Scientist: The target is a putative Fis-like DNA-binding protein from bacteria: MTLLSDNNPASQALSTHVTMTLKNYFETLEGEVPSDVYQMVISQVERPLIEFVLNETAFNQSRSAEILGINRNTLRKKMQLYKITPA

The starting binder is a nanobody: QVQLVESGGGLVQAGGSLRLSCAASGRTDSIGTVGWFRQAPGKERDIVAAINRDGSKTYYADSVKGRFTISRDNAKNTVYLQMNSLKPEDTAVYYCNADLYENGEWLEEDSWGQGTQVTVSS

In silico complex, binder last:
Amino acid sequence: MTLLSDNNPASQALSTHVTMTLKNYFETLEGEVPSDVYQMVISQVERPLIEFVLNETAFNQSRSAEILGINRNTLRKKMQLYKITPA
Amino acid sequence: QVQLVESGGGLVQAGGSLRLSCAASGRTDSIGTVGWFRQAPGKERDIVAAINRDGSKTYYADSVKGRFTISRDNAKNTVYLQMNSLKPEDTAVYYCNADLYENGEWLEEDSWGQGTQVTVSS
């Protein structure tokens, strides 16, 4: 049984989508200066990640933080940032 | 502020049932999700079950799925944990917890009850 090594095709698919989105964004700039690219990308991934985990735990913040691998106070601040309200 | 009071704990034989209640008072309109947690001697506090604000979504730890049922009655500001087919491994202090949302913000401090002892004898 040697198939226990980490093999995450979903992670590869996500990284490809990020690259494609950025390539398209940079191609459409037409001489404009790119700005806030880090926050633009991170927020589009982080918000749905947090929302998904919250829905899986009936919005329990302690369990959601455990699944996300962040502390509860950090999760609370991100919920404020993305204006996630009680379900 | 929100106050949570657990009740319904006790001593029960393996295979038996108990129903825990978590009664909320004070600023109950700030209560979001409610969870039941438990802590056995020498162990960390672990989630057992959770229910969202309107009761439409529930969560259960794998160790209790099919045996425990969480429900809430928002008119009575009370959350219940029905515990069936109890095992000695379910012996713990059970705590009610609420995440709080006031004035457009999630509060840093959640609310905890004092706990109720559940003891399951073999």
């Amino acid at each position: 049984m040697t198939l226990l090594s980490d093999n995450n095709p979903a992670s590869q698919a996500l990284s490809t989508h990020v690259t494609m989105t950025l390539k398209n964004y940079f191609e459409t700039l037409e001489g404009e200066v790119p700005s806030d690219v880090y926050q633009m990308v991170i927020s589009q991934v982080e918000r749905p990640l947090i929302e998904f985990v919250l829905n899986e735990t009936a919005f329990n913040q302690s369990r959601s933080a455990e699944i996300l691998g962040i502390n509860r106070n950090t999760l609370r601040k991100k919920m404020q940032l993305y204006k996630i309200t009680p379900a | 502020q929100v106050q949570l009071v657990e009740s319904g704990g006790g001593l029960v034989q393996a295979g038996g049932s108990l129903r825990l209640s978590c009664a909320a008072s004070g600023r109950t309109d700030s209560i979001g999700t409610v969870g039941w947690f438990r802590q056995a001697p020498g162990k960390e506090r672990d989630i057992v079950a959770a229910i969202n604000r309107d009761g439409s979504k529930t969560y259960y730890a794998d160790s209790v799925k099919g045996r425990f049922t969480i429900s809430r009655d928002n008119a009575k500001n009370t959350v219940y944990l029905q515990m069936n087919s109890l095992k000695p491994e379910d012996t713990a202090v059970y705590y009610c917890n609420a995440d709080l949302y006031e004035n457009g913000e999630w509060l840093e401090e959640d609310s905890w009850g004092q706990g109720t002892q559940v003891t399951v004898s073999s």

Where do they meet?

Colleague: The site spans target residues N55 to R63, a helical face bearing R72, R76, M79 and Q80, and the tail from I84 to A87. The binder's CDR1, CDR2 and framework mainly cover the first stretch, while CDR3 reaches the helix and tail. Numbering runs sequentially along each chain, not by an antibody scheme. Every structure and binding verdict here is computed, not measured.

Scientist: What does R53Y+Y59F do?

Colleague: Binder R53 rests on target P86, and binder Y59 lies against target T57 and R63, hydrogen-bonding to the latter. Predicted affinity is about unchanged, so the starting design remains the incumbent. Both new rings keep the packing. The bond to R63 goes, while binder N52 gains one to the target's A87 backbone, suggesting the hydroxyl is dispensable or its loss is offset.

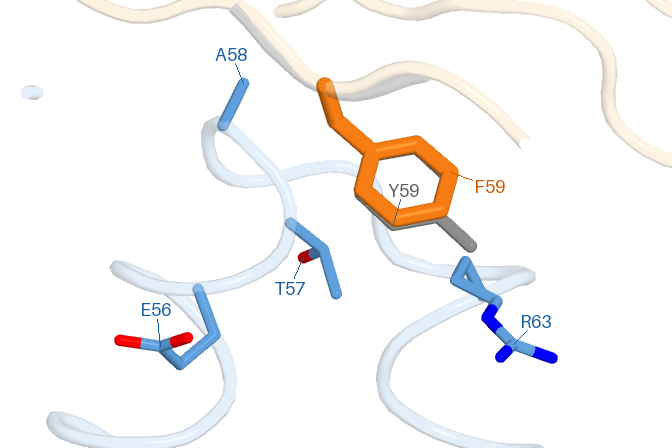
Y59F beside target T57, A58 and R63, with the old side chain gray, the new one orange and target residues blue. Dashes in these pictures mark polar contacts in a single prediction; the discussion ignores those that don't recur across predictions.

Scientist: And N52Y+Y101L?

Colleague: Binder N52 touches target A58, and binder Y101 lies on target T85 and P86. Predicted affinity falls sharply. The mutant has no reliable placement, so crowding by the new tyrosine and loss of the ring on the tail are only possible causes.

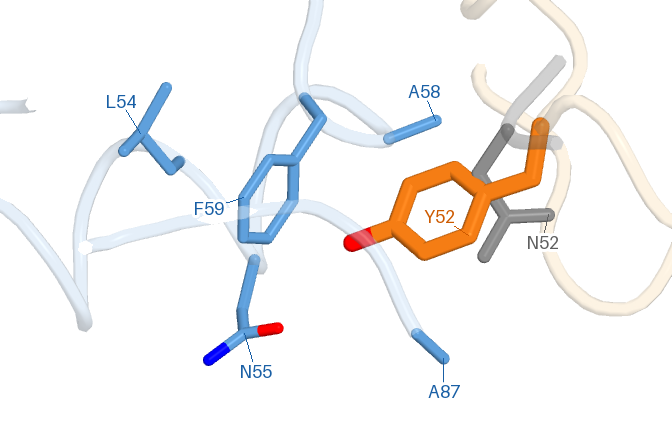
N52Y near target A58, F59 and A87.

Scientist: How about D99Y+G104K?

Colleague: Binder D99 hydrogen-bonds to the target's Q61 backbone and forms a salt bridge with its R72, while binder G104 grazes target Q80. The pair is expected to hurt badly. No dependable complex emerges. Tyrosine cannot supply the salt bridge, and lysine may strain a turn suited to glycine.

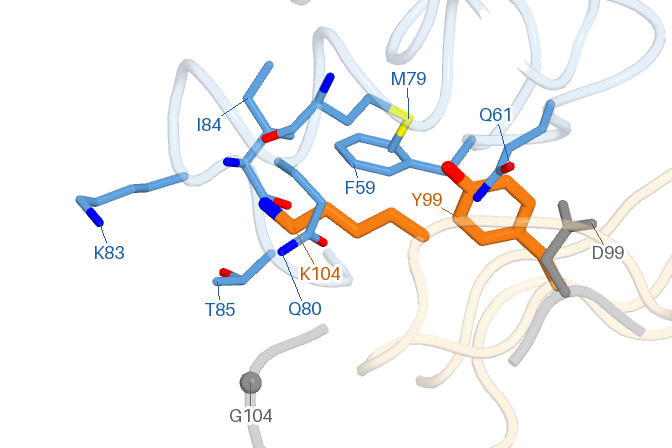
D99Y+G104K laid onto the incumbent's pose, with target Q61, M79 and Q80.

Scientist: What happens with R53L+W106I?

Colleague: Binder R53 meets target P86. Binder W106 nestles among target R76, M79, Q80, T85 and P86, with hydrogen bonds to Q80 and the I84 backbone. This mutant is far inferior by the score. Its contacts are uncertain, but isoleucine probably cannot cover the surface that the broad indole does.

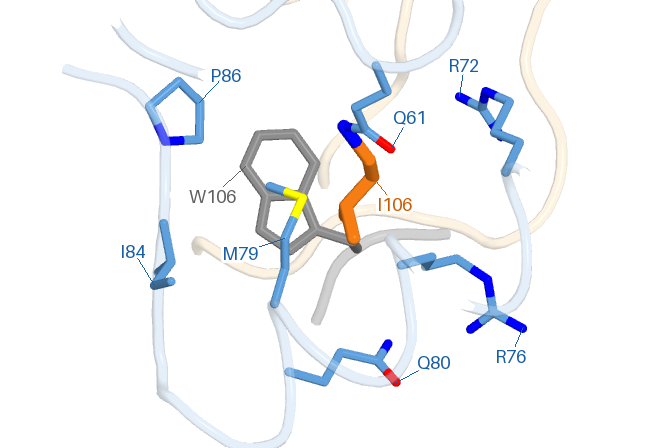
W106I among target R76, M79, Q80, I84 and P86.

Scientist: And T33F+Y101F?

Colleague: Binder T33 hydrogen-bonds to the target's A58 backbone and touches its F59 and N60; binder Y101 sits on the tail. The change is expected to reduce affinity greatly, and the docking becomes unclear. Phenylalanine at 33 trades a bonding hydroxyl for bulk, a plausible cost, though Y101F could contribute.

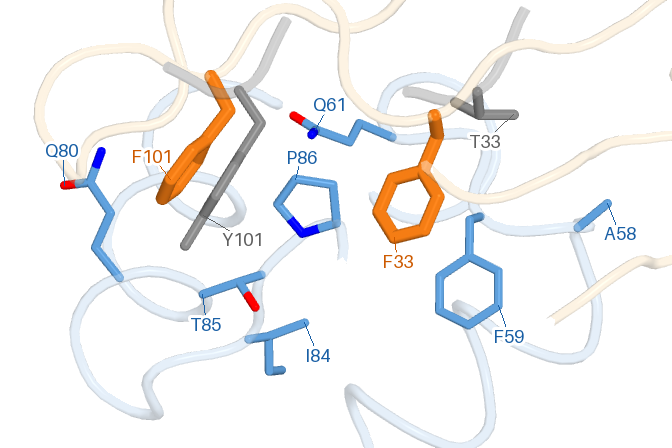
T33F+Y101F with target A58, F59, T85 and P86.

Scientist: What about L107Q+E108W?

Colleague: Binder L107 only skims target R72 and R76. Binder E108 leans on that R76 and bonds to R72 through its own backbone. Predicted affinity falls steeply, with no trustworthy geometry to explain it. Replacing an acid near two arginines with a very large ring may matter, as may a change in loop shape.

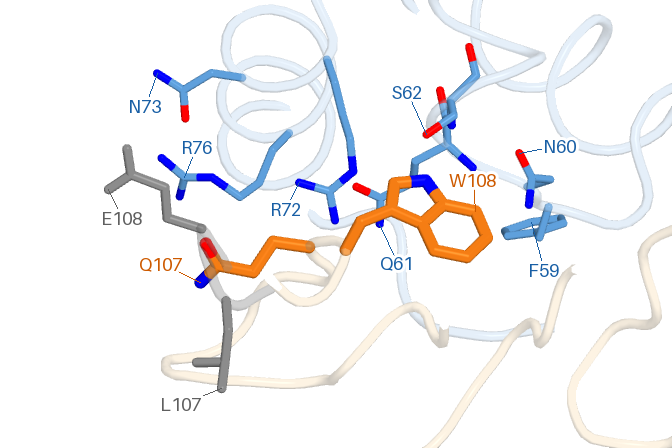
L107Q+E108W laid onto the incumbent's pose, with target R72, N73 and R76.

Scientist: How does G35M+Y101W fare?

Colleague: Binder G35 just reaches target N60, and binder Y101 covers target T85 and P86. The combination is predicted to impair binding severely. Its arrangement is unresolved, but both residues grow, so either might lack room.

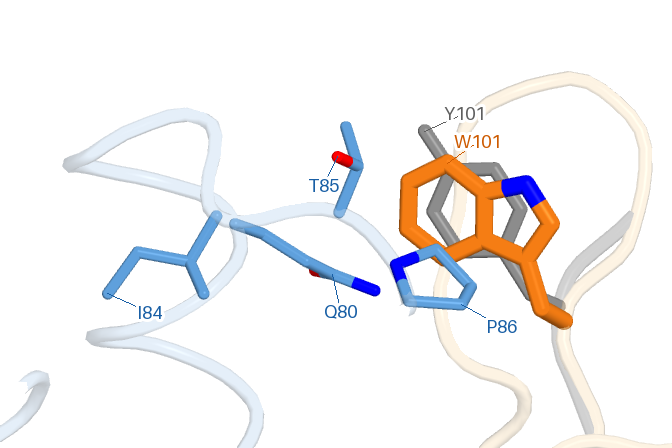
Y101W beside target I84, T85 and P86.

Scientist: And R53A+W106N?

Colleague: Both original residues touch target P86, and binder W106 also spans the neighboring helix. This is expected to hurt greatly, and no convincing fit appears. Losing the indole is my main suspect, although both W106 mutants also alter binder R53.

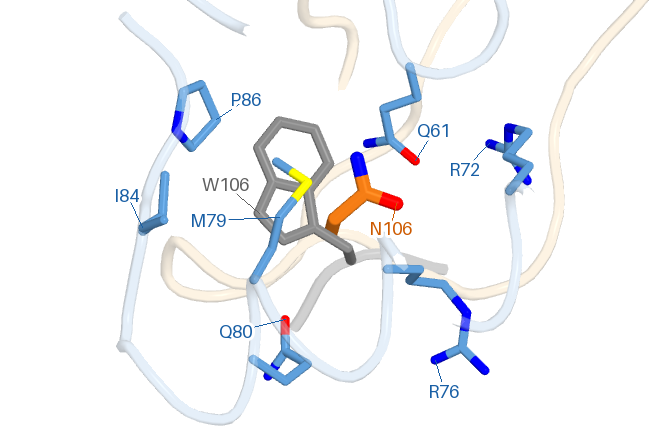
W106N laid onto the incumbent's pose, with target R76, M79, Q80 and P86.

Scientist: What comes of T33S+E108D?

Colleague: Binder T33 bonds to the target's A58 backbone, and binder E108 contacts target R72 and R76. Predicted affinity rises, and this mutant becomes the incumbent. Binder S33 keeps the A58 bond and adds one to the target's N60 backbone, D108 gains a salt bridge with target R76, and W106 now touches target F59. The smaller hydroxyl residue may fit the loop more closely, and the shorter acid may place its charge better, but their contributions cannot be separated.

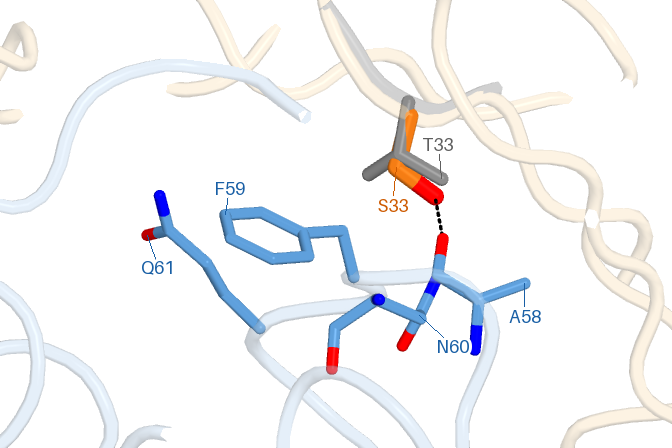
T33S against target A58, F59, N60 and Q61.

Scientist: From there, what does G35R+D108T do?

Colleague: Binder G35 lies near target N60, and binder D108 pairs with target R76. By the score, the result is far inferior. It cannot be placed with confidence. Arginine may be too large for the space at 35, and threonine gives up the charge pair.

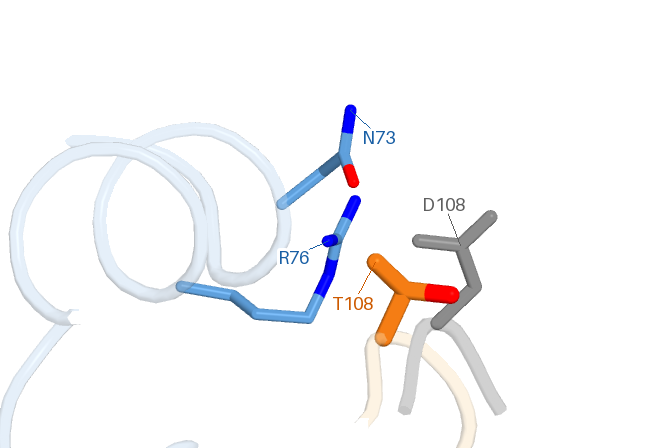
D108T laid onto the incumbent's pose, with target N73 and R76.

Scientist: And G35S+A50L?

Colleague: Both binder positions face target N60, with A50 against it and G35 hardly in contact. Predicted affinity falls a long way. There is no credible structure to inspect, but I infer that N60 needs the hollow these small residues leave.

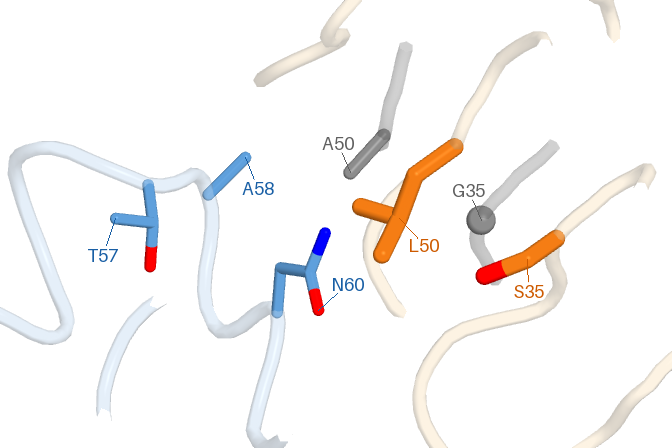
G35S+A50L around target T57, A58 and N60.

Scientist: What about Y59A+G104L?

Colleague: Binder Y59 lies along target T57 and R63, and in the incumbent the G104 backbone hydrogen-bonds to target Q80. Together they are expected to reduce affinity heavily. The binding mode is uncertain. Alanine removes the ring that phenylalanine preserves, and leucine may distort the glycine turn.

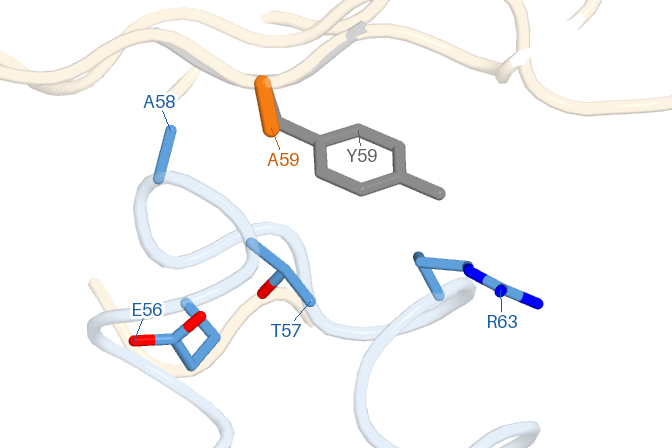
Y59A laid onto the incumbent's pose, with target T57, A58 and R63.

Scientist: How does D99N+D108G compare?

Colleague: Binder D99 and D108 form salt bridges with target R72 and R76 respectively, and D99 also bonds to the target's Q61 backbone. The pair is predicted to impair binding. N99 retains the Q61 bond, but both salt bridges vanish and G108 scarcely reaches the arginines. Binder W106 trades target F59 and M79 for Q61 and R72, and binder Y101 loses target T85. Lost charge complementarity is a likely cause.

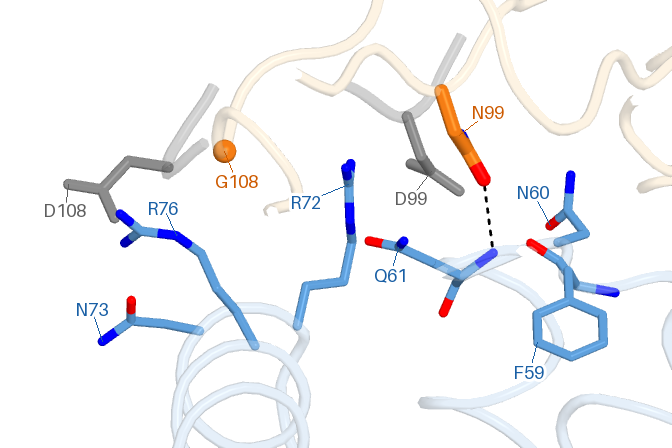
D99N+D108G with target Q61, R72 and R76.

Scientist: And N52G+D108F?

Colleague: Binder N52 touches target A58, while D108 has its salt bridge to target R76 and a backbone bond to target R72. Predicted affinity holds roughly level, and the incumbent stays. G52 makes little contact. F108 keeps the backbone bond and lies against target N73 and R76, while binder W106 gains a backbone bond to R76 and leaves target F59. These gains may compensate for the salt bridge, so an acid at 108 seems optional.

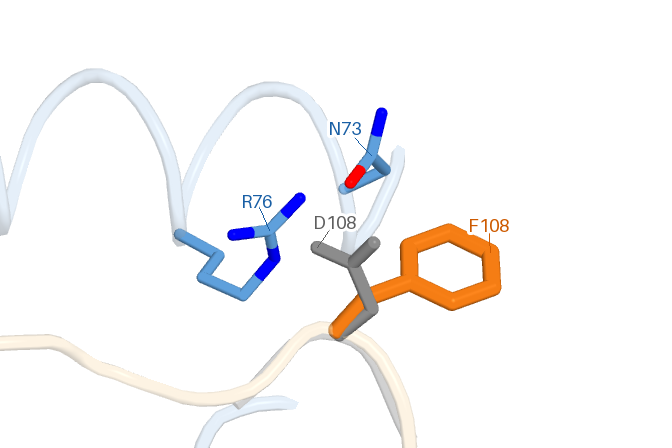
D108F beside target N73 and R76.

Scientist: What happens with S33I+G104R?

Colleague: Binder S33 bonds to the target backbone at A58 and N60, and binder G104 bonds to target Q80. The mutations are expected to hurt severely. No clear docking results. Isoleucine lacks the hydroxyl shared by serine and threonine, and arginine may not suit the turn at 104.

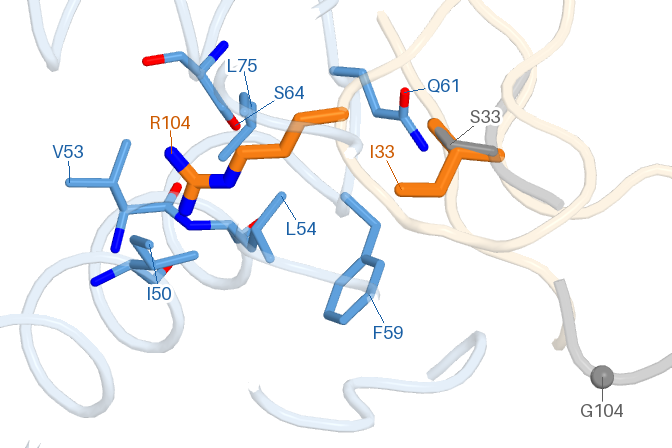
S33I+G104R laid onto the incumbent's pose, with target L54, F59 and Q61.

Scientist: And G32A+E109D?

Colleague: Neither binder residue has a steady contact with the target. This pair is expected to enhance affinity, and it is carried forward in the new incumbent. A32 sets its methyl against target P86, while D109 still makes no steady contact. Binder D108 loses its backbone bond to target R72, binder D110 its packing there, and binder I47 its contact with target N60. The added nonpolar contact or a stiffer CDR1 may help, but the contacts do not fully explain the gain.

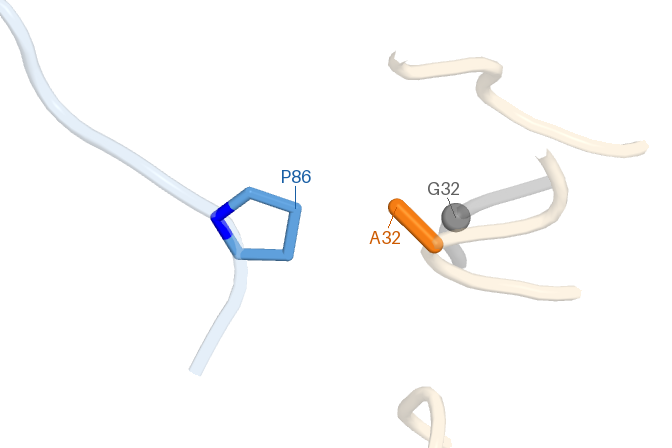
G32A next to target P86.

Scientist: What does I51F+N52V do to that design?

Colleague: Binder I51 brushes target A58. Binder N52 rests on A58 and now bonds to the target's A87 backbone. Predicted affinity falls markedly. F51 adds no real contact, and V52 only grazes the target and cannot make that bond. Despite some gains elsewhere, binder A50 and R53 lose target N60 and P86, and binder Y59 loses its bond to target R63. This suggests that CDR2 shifts as a whole.

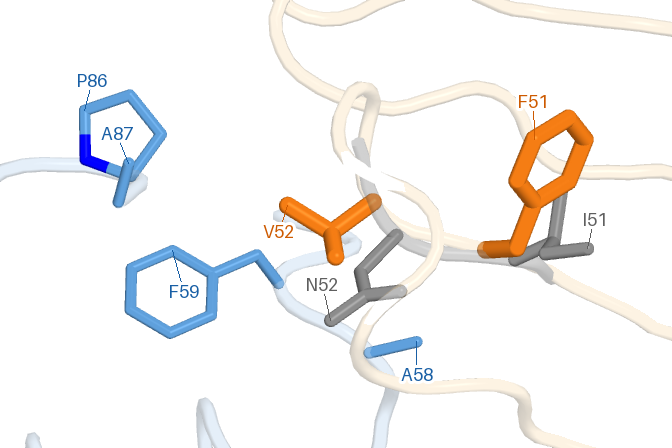
I51F+N52V near target A58, F59, P86 and A87.

Scientist: How about S33M+A50S?

Colleague: Binder S33 bonds to the target's A58 backbone and touches its F59; binder A50 meets target N60. The mutant is much inferior by the score. Both positions keep their packing, but M33 loses the hydrogen bond. Binder N52 and K57 leave target A58, and R53 leaves target P86. Methionine may push the loops away, at a cost that a new bond from binder N97 to target R72 apparently cannot repay.

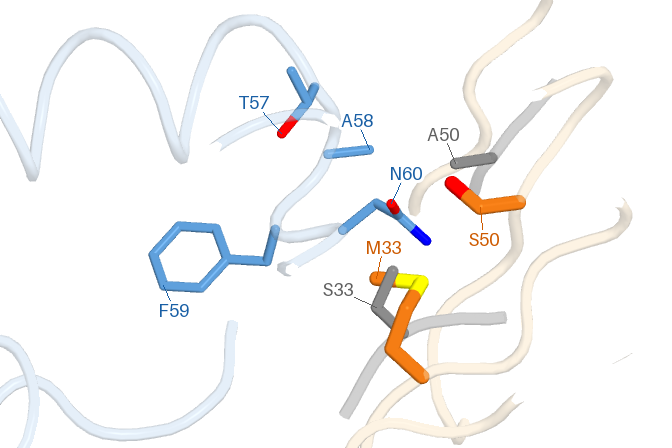
S33M+A50S with target A58, F59 and N60.

Scientist: And A50T+Y59T?

Colleague: Binder A50 sits against target N60, and binder Y59 against target T57 and R63. The change is predicted to impair binding greatly. T50 adds a bond to the target's T57 backbone, but T59 no longer reaches R63, and binder F37 loses target S62. New hydrogen bonds seem not to make up for the missing ring, and extra bulk at 50 may also cost something.

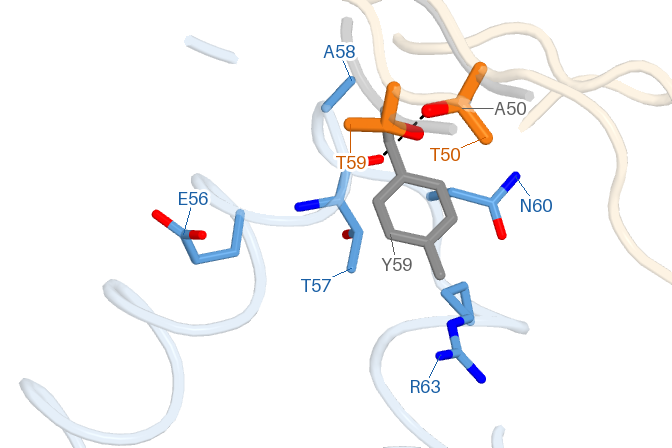
A50T+Y59T beside target T57, N60 and R63.

Scientist: Which design comes out best overall?

Colleague: The one carrying G32A+T33S+E108D+E109D: QVQLVESGGGLVQAGGSLRLSCAASGRTDSIASVGWFRQAPGKERDIVAAINRDGSKTYYADSVKGRFTISRDNAKNTVYLQMNSLKPEDTAVYYCNADLYENGEWLDDDSWGQGTQVTVSS

It is far superior to the start by the score, and its predicted interface is moderately confident.

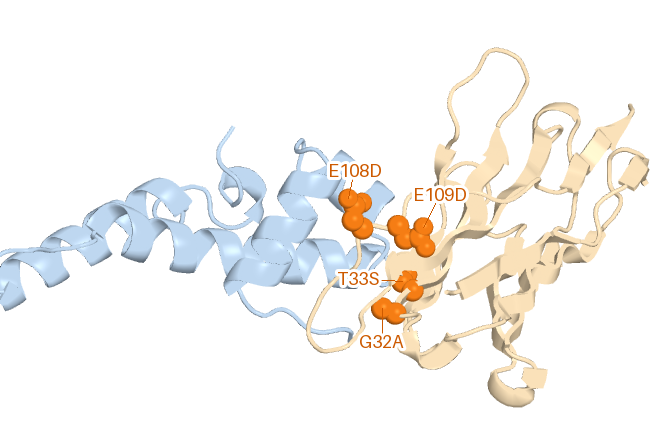
The whole final complex, with the target pale blue, the binder pale orange and side chains that differ from the start as orange spheres.

Scientist: So what does this target want from a binder?

Colleague: Against the target's A58 to N60 loop, the predictions favor small binder residues: serine at 33 to bond with the backbone, glycine at 35 and alanine at 50. They favor an aromatic ring at binder 59 beside target R63, and W106 bridging the helix and tail, with binder A32, R53 and Y101 gathered around target P86. Acids at binder 99, 108 and 110 suit the region of target R72 and R76, although phenylalanine appears tolerable at 108.

They disfavor bulk at binder 33, 35 and 50, smaller residues at 59 or 106 that lack the ring, replacing Y101 or G104, and removing the acids at 99 and 108 together. At binder 52, asparagine or glycine looks safer than valine or tyrosine. Because every mutant changes two residues, each of these preferences remains an inference.